Researcher: The target is the cell shape determination protein CcmA from Frondihabitans.

Target sequence: MKKLSGAVSHPLVVEEPLVLTGTALRGALVCDGGSLDLRGAVADKLTIEPGGYVLLSGTCTGSIVVHPGALLEISGTVTGQISRNDGEVWAMAGATIGGRMVGSGGFFVEPDPSAPRAVDPPRFRIAGQGTLVDVVS

Starting nanobody, numbered sequentially along its chain: EVQLVESGGGVVQPGGSLRLSCAASGFTFLPIYMYWYRQAAGIERELIASINIFGDAKYVDSVKGRFTISRDNSENTMYLQMNSLRAEDTGLYYCAAEALQRGKLRVYWGQGTLVTVSS

This is the structural model for those sequences.
Amino acid sequence: MKKLSGAVSHPLVVEEPLVLTGTALRGALVCDGGSLDLRGAVADKLTIEPGGYVLLSGTCTGSIVVHPGALLEISGTVTGQISRNDGEVWAMAGATIGGRMVGSGGFFVEPDPSAPRAVDPPRFRIAGQGTLVDVVS
Amino acid sequence: EVQLVESGGGVVQPGGSLRLSCAASGFTFLPIYMYWYRQAAGIERELIASINIFGDAKYVDSVKGRFTISRDNSENTMYLQMNSLRAEDTGLYYCAAEALQRGKLRVYWGQGTLVTVSS
């Protein structure tokens, strides 16, 4: 498994599985076939293209764009925002997500983060007042 | 075509061990998640364990400490090491995988391998 630590001073492009424990100072682009285990931090922006996957247990201080066919799972902190979600976003217990989110993609909440993820888990959409609303797929 | 093929099932005495394998093929990119499920006679299929592409494993309480899920991304193969087997562990064990295929998260299932724990 490829790993990066320390400060990354150029835009990070992820085309394969990668563990980031350091900080991507100039943002990250996660391409088709890329998978980013984001334990450290990403500043500026994080873009997830179709076929890309991000597991965010660390911090994103920038903006996040989730394209159709992309998957973002969050157990950590987004101090910036998810500026657009046209794919799928999964928020786990303990996740902190700031700002406003627009787009037509799904936003789902994991009801028990200690349990194994189930195949085709139940989906909930957050309504305008933060109320979970069951989403029939 | 995508295939998941389980192997390693068999008959074992209580307290014994087995190692199951799930060989995955036909994926363009590695599955993001892989799973073991089991089904005893007369019972719905139940989730046992999951592992993501980074190797993070989670277990249901009934198998914690006895079962270990692992995966080898270079061989695209998942394993289940089952120790301290009990009669209630008897059942058909299924592999499942979730992958981003053709721009969408898709689920695939194996055909199962039988585990029998009996004296």
């Amino acid at each position: 498994m490829k790993k990066l630590s320390g400060a990354v001073s150029h835009p990070l492009v992820v085309e394969e599985p990668l563990v980031l424990t350091g900080t991507a100072l100039r943002g990250a682009l996660v391409c088709d076939g890329g998978s980013l285990d984001l334990r450290g931090a990403v500043a500026d922006k994080l873009t997830i293209e179709p076929g890309g996957y991000v597991l965010l247990s660390g911090t994103c201080t920038g903006s996040i764009v989730v394209h159709p066919g992309a998957l973002l799972e969050i157990s950590g902190t987004v101090t910036g925002q998810i500026s657009r979600n046209d794919g799928e976003v999964w928020a786990m217990a303990g996740a902190t997500i700031g700002g406003r989110m627009v787009g037509s993609g799904g936003f789902f909440v994991e009801p028990d983060p200690s349990a194994p993820r189930a195949v085709d888990p139940p989906r909930f959409r957050i309504a305008g007042q933060g109320t979970l609303v069951d989403v029939v797929s | 075509e995508v295939q998941l093929v389980e192997s390693g099932g068999g008959v074992v005495q209580p307290g014994g061990s087995l190692r199951l394998s799930c060989a995955a093929s036909g994926f363009t990119f590695l599955p993001i998640y892989m799973y073991w499920y089991r089904q005893a006679a007369g019972i719905e299929r139940e989730l046992i364990a999951s592992i993501n592409i980074f190797g993070d494993a989670k277990y249901v309480d009934s198998v914690k400490g006895r079962f270990t899920i692992s995966r080898d991304n270079s061989e695209n193969t998942m394993y289940l090491q089952m120790n301290s087997l009990r009669a209630e562990d008897t059942g058909l064990y299924y592999c499942a995988a979730e992958a981003l295929q053709r721009g969408k998260l898709r689920v695939y299932w194996g055909q199962g391998t039988l585990v029998t724990v009996s004296s």

Modeller: Every structure and outcome here is a computed prediction, without experimental confirmation.

Researcher: Would swapping the starting design for the Y35V, I53Y, L100G variant improve binding?

Modeller: No, it is a large predicted setback. In the starting binder, Tyr35 hydrogen-bonds to target Arg117 and lies along the loop from Arg117 to Val119. Binder Ile53 rests on target Ser35 and Tyr53, and binder Leu100 on target Gly51. The variant has no reliable pose, so the loss cannot be traced to one mutation.

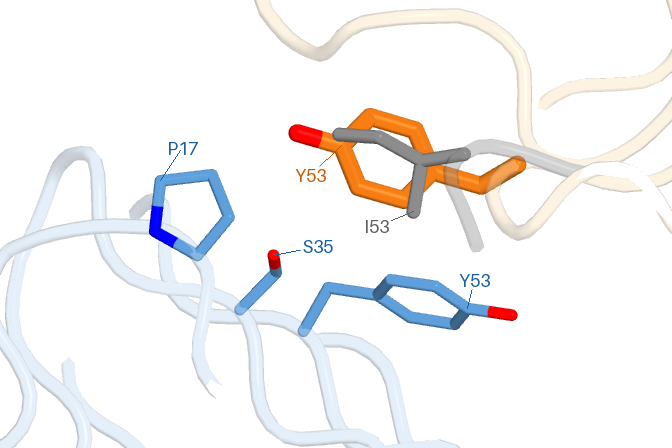
I53Y beside target Pro17, Ser35 and Tyr53, with the old side chain gray, the new one orange and target residues blue. These views use one predicted model apiece and draw its polar contacts as dashes; some don't hold up in repeat predictions, and the text doesn't count them.

Researcher: Would the Y33D variant bind better or worse than the starting design?

Modeller: Far worse, by prediction. Tyr33 in CDR1 hydrogen-bonds to target Glu73 and sits against both Glu73 and Arg117. The variant cannot be placed with confidence, but aspartate removes the ring and probably brings a negative charge near that glutamate.

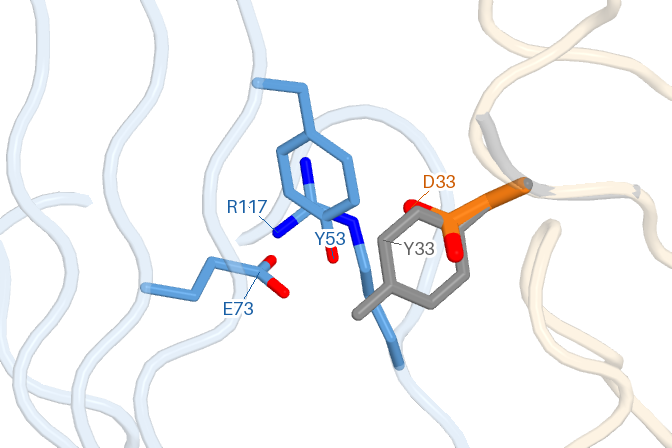
Y33D laid onto the earlier pose, with target Tyr53, Glu73 and Arg117.

Researcher: Does combining I53L and F54L do anything to binding?

Modeller: Yes, it is predicted to weaken it. Phe54 in CDR2 covers target Met1, Ser35, Leu36, Asp37, Tyr53 and Leu55, whereas leucine reaches only Asp37 and Leu55. Binder Leu53 keeps target Tyr53 but loses Ser35, and the pose shifts. This broad patch may need an aromatic ring, though neither mutation is tested alone.

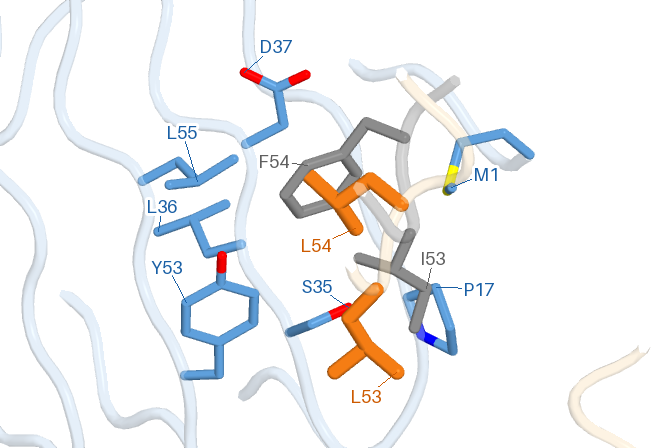
F54L and I53L against target residues including Ser35, Asp37, Tyr53 and Leu55.

Researcher: Can Y35W, F54Y and A96F together be regarded as beneficial?

Modeller: No, they are modelled as highly detrimental. Each enlarges a binder side chain: Tyr35 on the target's Arg117 loop, Phe54 on its strands, and Ala96, which grazes target Val119. Crowding is plausible, but there is no dependable pose to show it.

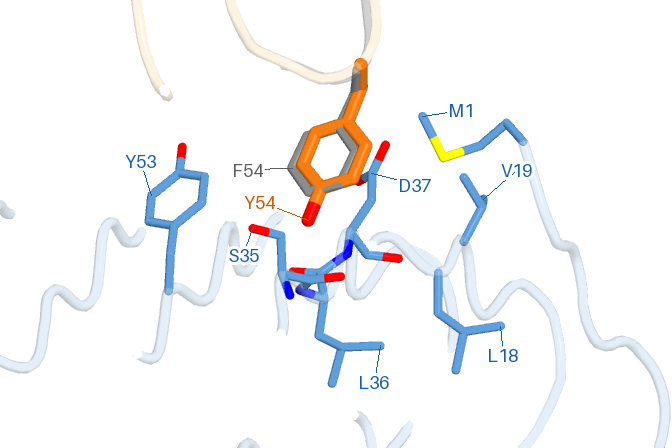
F54Y laid onto the earlier pose, near target Met1, Ser35, Leu36, Asp37 and Tyr53.

Researcher: Consider I32D, Y35V and E98Y. Do they raise, lower or preserve binding?

Modeller: They lower predicted binding sharply. Binder Ile32 lies against target Tyr53 and Leu71, a largely nonpolar surface that probably suits aspartate poorly. Binder Tyr35 and Glu98 hold target Arg117 by a hydrogen bond and a salt bridge, which their replacements cannot reproduce. The variant's placement is uncertain, as is each mutation's share.

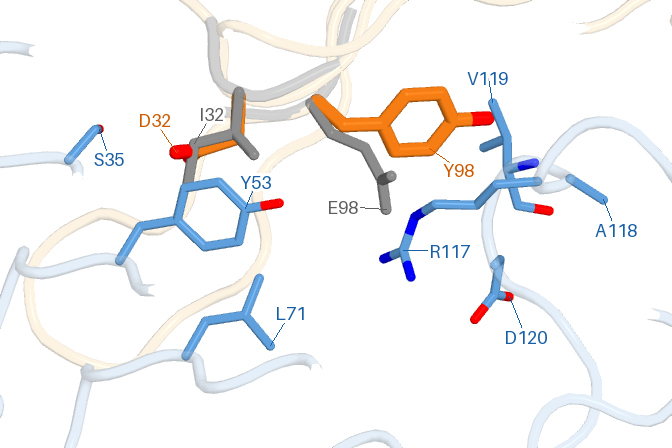
E98Y and I32D laid onto the earlier pose, with target Tyr53, Leu71, Arg117 and Val119.

Researcher: Would moving to the I32F, Y35S, V107I variant improve our hit?

Modeller: No, the prediction is a setback. Phenylalanine adds bulk where binder Ile32 meets target Tyr53 and Leu71, as does isoleucine where binder Val107 meets target Val119. Serine is probably too short to replace binder Tyr35 along the target loop. Without a trustworthy pose, the cause stays open.

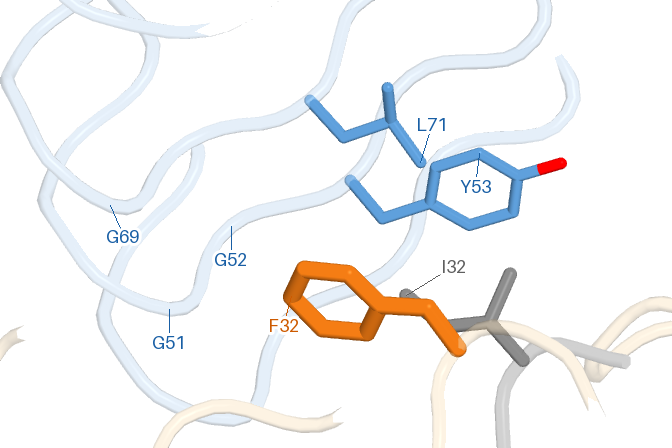
I32F near target Gly51, Tyr53, Gly69 and Leu71.

Researcher: Would the V107S variant bind better or worse than the starting design?

Modeller: Better, by prediction, and it becomes the working design. Val107 in CDR3 rests on target Val119, which serine only brushes. Meanwhile, binder Glu98 gains contact with Val119 and a hydrogen bond to the backbone of target Asp120. The smaller, polar side chain may give Glu98 room to settle against the loop.

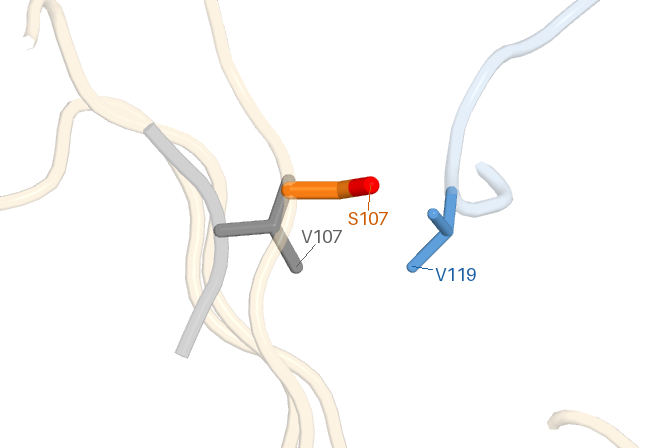
V107S beside target Val119.

Researcher: Does K58W with Y59I affect binding at all?

Modeller: Yes, it greatly weakens modelled binding. Lys58 in CDR2 hydrogen-bonds to the backbone of target Pro113 and leans on Pro116, which binder Tyr59 just grazes. Neither replacement keeps a stable contact. Binder Tyr35 and Tyr37 also lose their hydrogen bonds to target Arg117 and Val119, suggesting a looser hold along the loop.

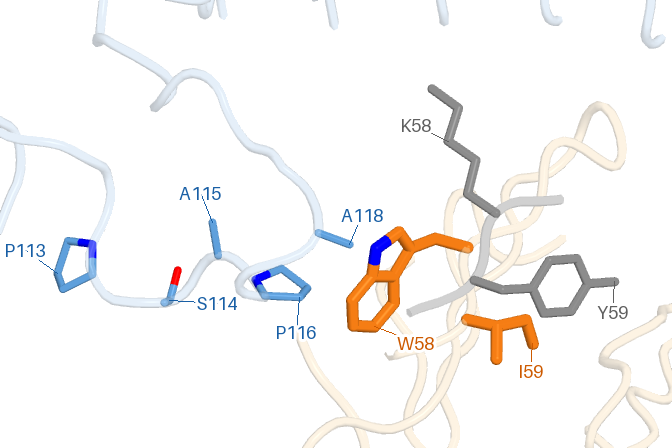
K58W and Y59I beside target Pro113, Ser114, Ala115 and Pro116.

Researcher: Can S50M be counted as beneficial for engaging the target?

Modeller: No, it is predicted to be detrimental. Ser50 in CDR2 lightly touches target Pro116 and Arg117, while methionine finds no lasting contact. Binder Tyr35 loses its packing against target Arg117 and Ala118, and binder Tyr37 its bond to the Val119 backbone. A small residue here seems to let the loop lie close.

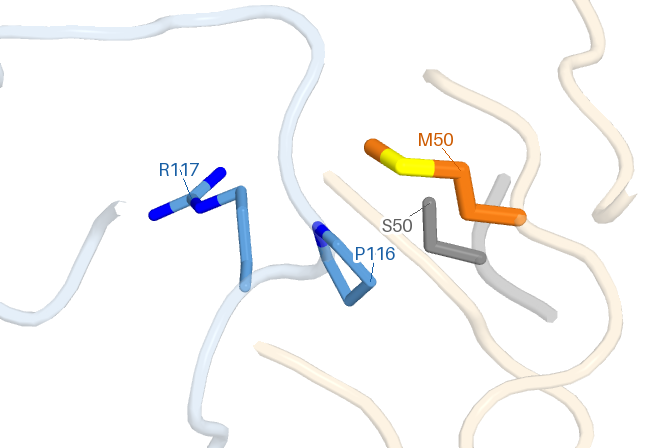
S50M beside target Pro116 and Arg117.

Researcher: Consider E98Y alone. Does it raise, lower or preserve binding?

Modeller: It lowers computed binding. Glu98 in CDR3 forms a salt bridge with target Arg117, touches Val119 and bonds to the Asp120 backbone. In a shifted pose, tyrosine instead hydrogen-bonds to target Glu88 and rests on Trp90. These new contacts apparently do not make up for those with the loop.

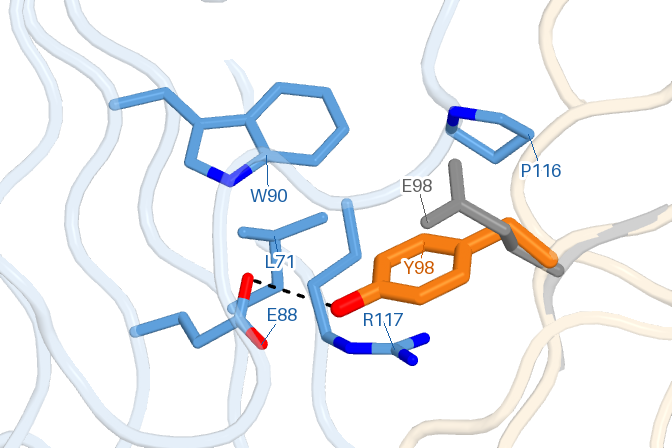
E98Y with the old binder laid onto the new pose, near target Glu88, Trp90 and Arg117.

Researcher: Would swapping the working design for the F29N, I53E, Y59I variant be an improvement?

Modeller: No, a large setback is expected. Binder Phe29 covers target Asp32, Gly33 and Gly51, and binder Ile53 meets target Pro17, Ser35 and Tyr53. Binder Tyr59 hardly reaches target Pro116. Making the first two polar may cost hydrophobic packing, but no reliable pose emerges to separate the effects.

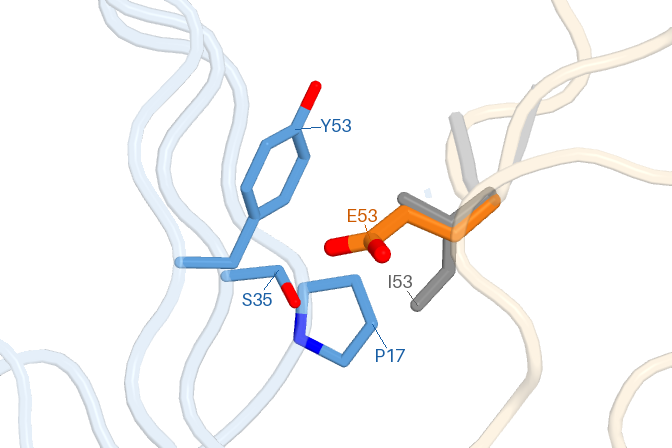
I53E laid onto the earlier pose, with target Pro17, Ser35 and Tyr53.

Researcher: Would the F29H, Y33R, L105Y variant bind better or worse than the working design?

Modeller: Better, as modelled, and all three mutations carry forward. Binder His29 trades phenylalanine's packing for a hydrogen bond to target Asp32. Binder Arg33 replaces tyrosine's hydrogen bonds with a salt bridge to target Glu73, although it nears the target's positive Arg123. Binder Tyr105 keeps the contact with target Leu71. The pose shifts and binder Tyr35 loses target Arg117 and Ala118, so the gain is a net effect that no single mutation can claim.

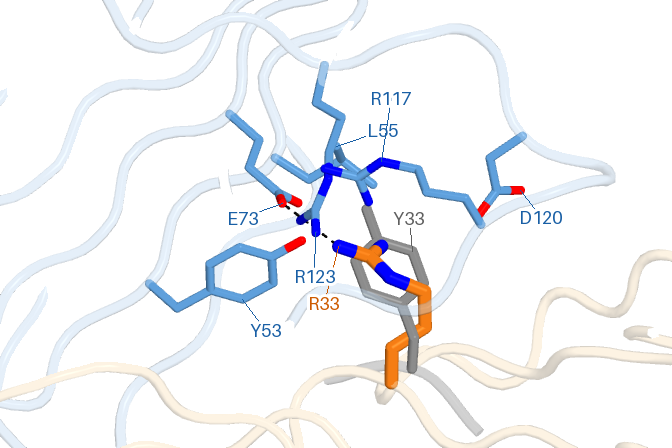
Y33R among target Tyr53, Glu73, Arg117 and Arg123.

Researcher: Does R33Y with Y105F do anything to binding?

Modeller: Yes, it strengthens predicted binding, and this becomes the working design. Restored binder Tyr33 gives up the salt bridge but hydrogen-bonds to target Tyr53, Glu73 and Arg117, with no like charge beside Arg123. Binder Phe105 stays on target Leu71 and bonds through its backbone to target Glu88. As the pose shifts, binder Tyr35 and Glu98 re-engage target Arg117. That network may explain the gain, which belongs to the pair.

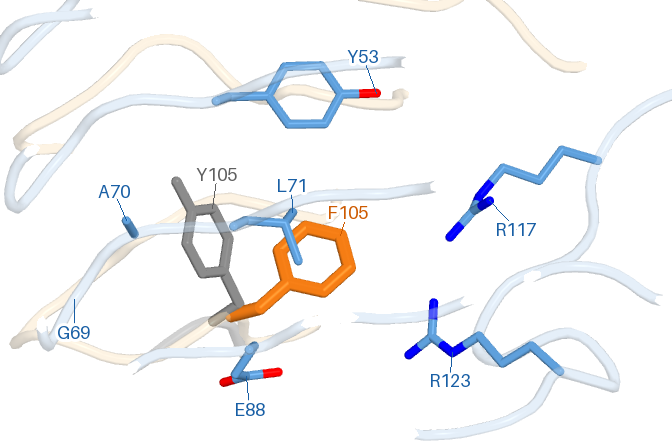
Y105F near target Gly69, Ala70, Leu71 and Glu88.

Researcher: Can E98W be regarded as beneficial?

Modeller: No, it is strongly detrimental in the prediction. Tryptophan lies against target Trp90 in a shifted pose, giving up binder Glu98's contacts with target Arg117, Val119 and Asp120. As with tyrosine, an aromatic ring seems a poor substitute for a carboxylate facing arginine.

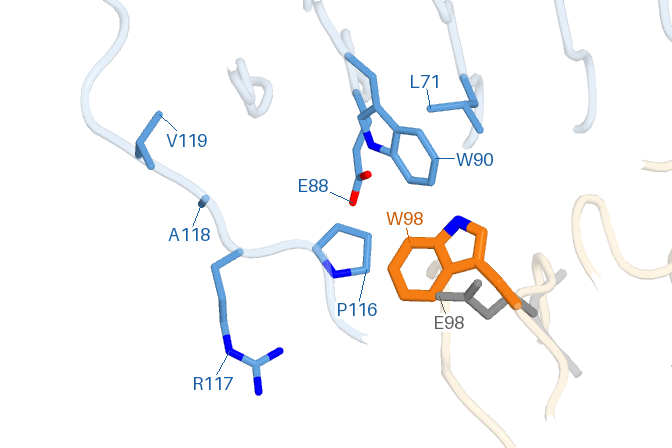
E98W with target Glu88, Trp90, Arg117 and Val119.

Researcher: Consider H29T, Y35E and A96Y. Do they raise, lower or preserve binding?

Modeller: They lower expected binding greatly. Binder Thr29 only skims target Asp32 and Gly51, losing histidine's hydrogen bond. Binder Glu35 scarcely reaches target Arg117 despite its opposite charge, whereas Tyr35 bonds to Arg117 and the Ala118 backbone. Binder Tyr96 makes no stable contact where alanine grazes target Val119. Losing the Tyr35 ring probably matters, but it is not isolated.

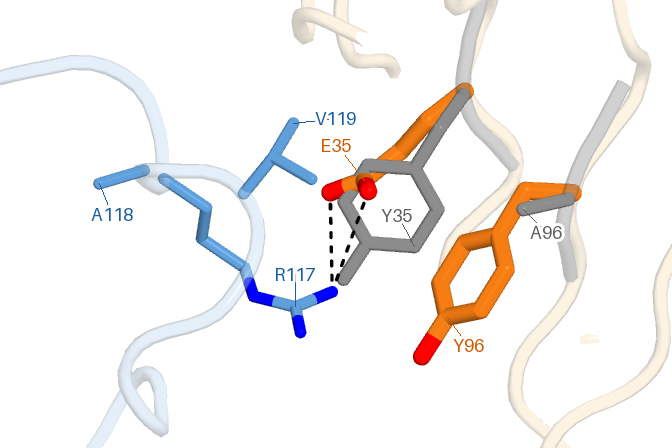
Y35E and A96Y beside target Arg117, Ala118 and Val119.

Researcher: Which design is best overall?

Modeller: The one carrying F29H, L105F and V107S, which is predicted to bind far better than the start and has a confidently modelled interface.

Its sequence: EVQLVESGGGVVQPGGSLRLSCAASGFTHLPIYMYWYRQAAGIERELIASINIFGDAKYVDSVKGRFTISRDNSENTMYLQMNSLRAEDTGLYYCAAEALQRGKFRSYWGQGTLVTVSS

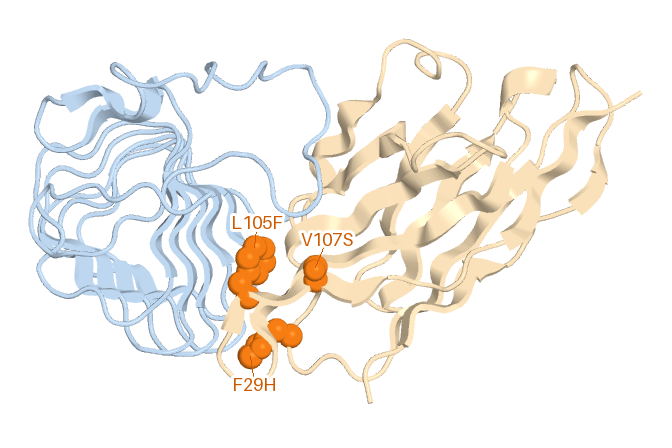
The whole final complex, with the target pale blue, the binder pale orange and side chains that differ from the start as orange spheres.

Researcher: What does this target want from a binder?

Modeller: The predictions favor holding two surfaces. Along the target loop from Pro113 to Asp120, they favor acidic Glu98 and the hydrogen-bonding rings of Tyr33 and Tyr35 around target Arg117. Binder Tyr37 and Lys58 bond to the loop's backbone, with small serines at binder positions 50 and 107.

On and around the target's strands, they favor hydrophobic binder residues: Ile32, Ile53, Phe54, Leu100 and Phe105. Binder His29 adds a hydrogen bond to target Asp32.

They disfavor aspartate at binder position 33, methionine at 50 and aromatics at 98. Every variant replacing binder Tyr35, Ile53, Phe54 or Lys58 also fares worse, though always with other mutations present, so those preferences are less certain.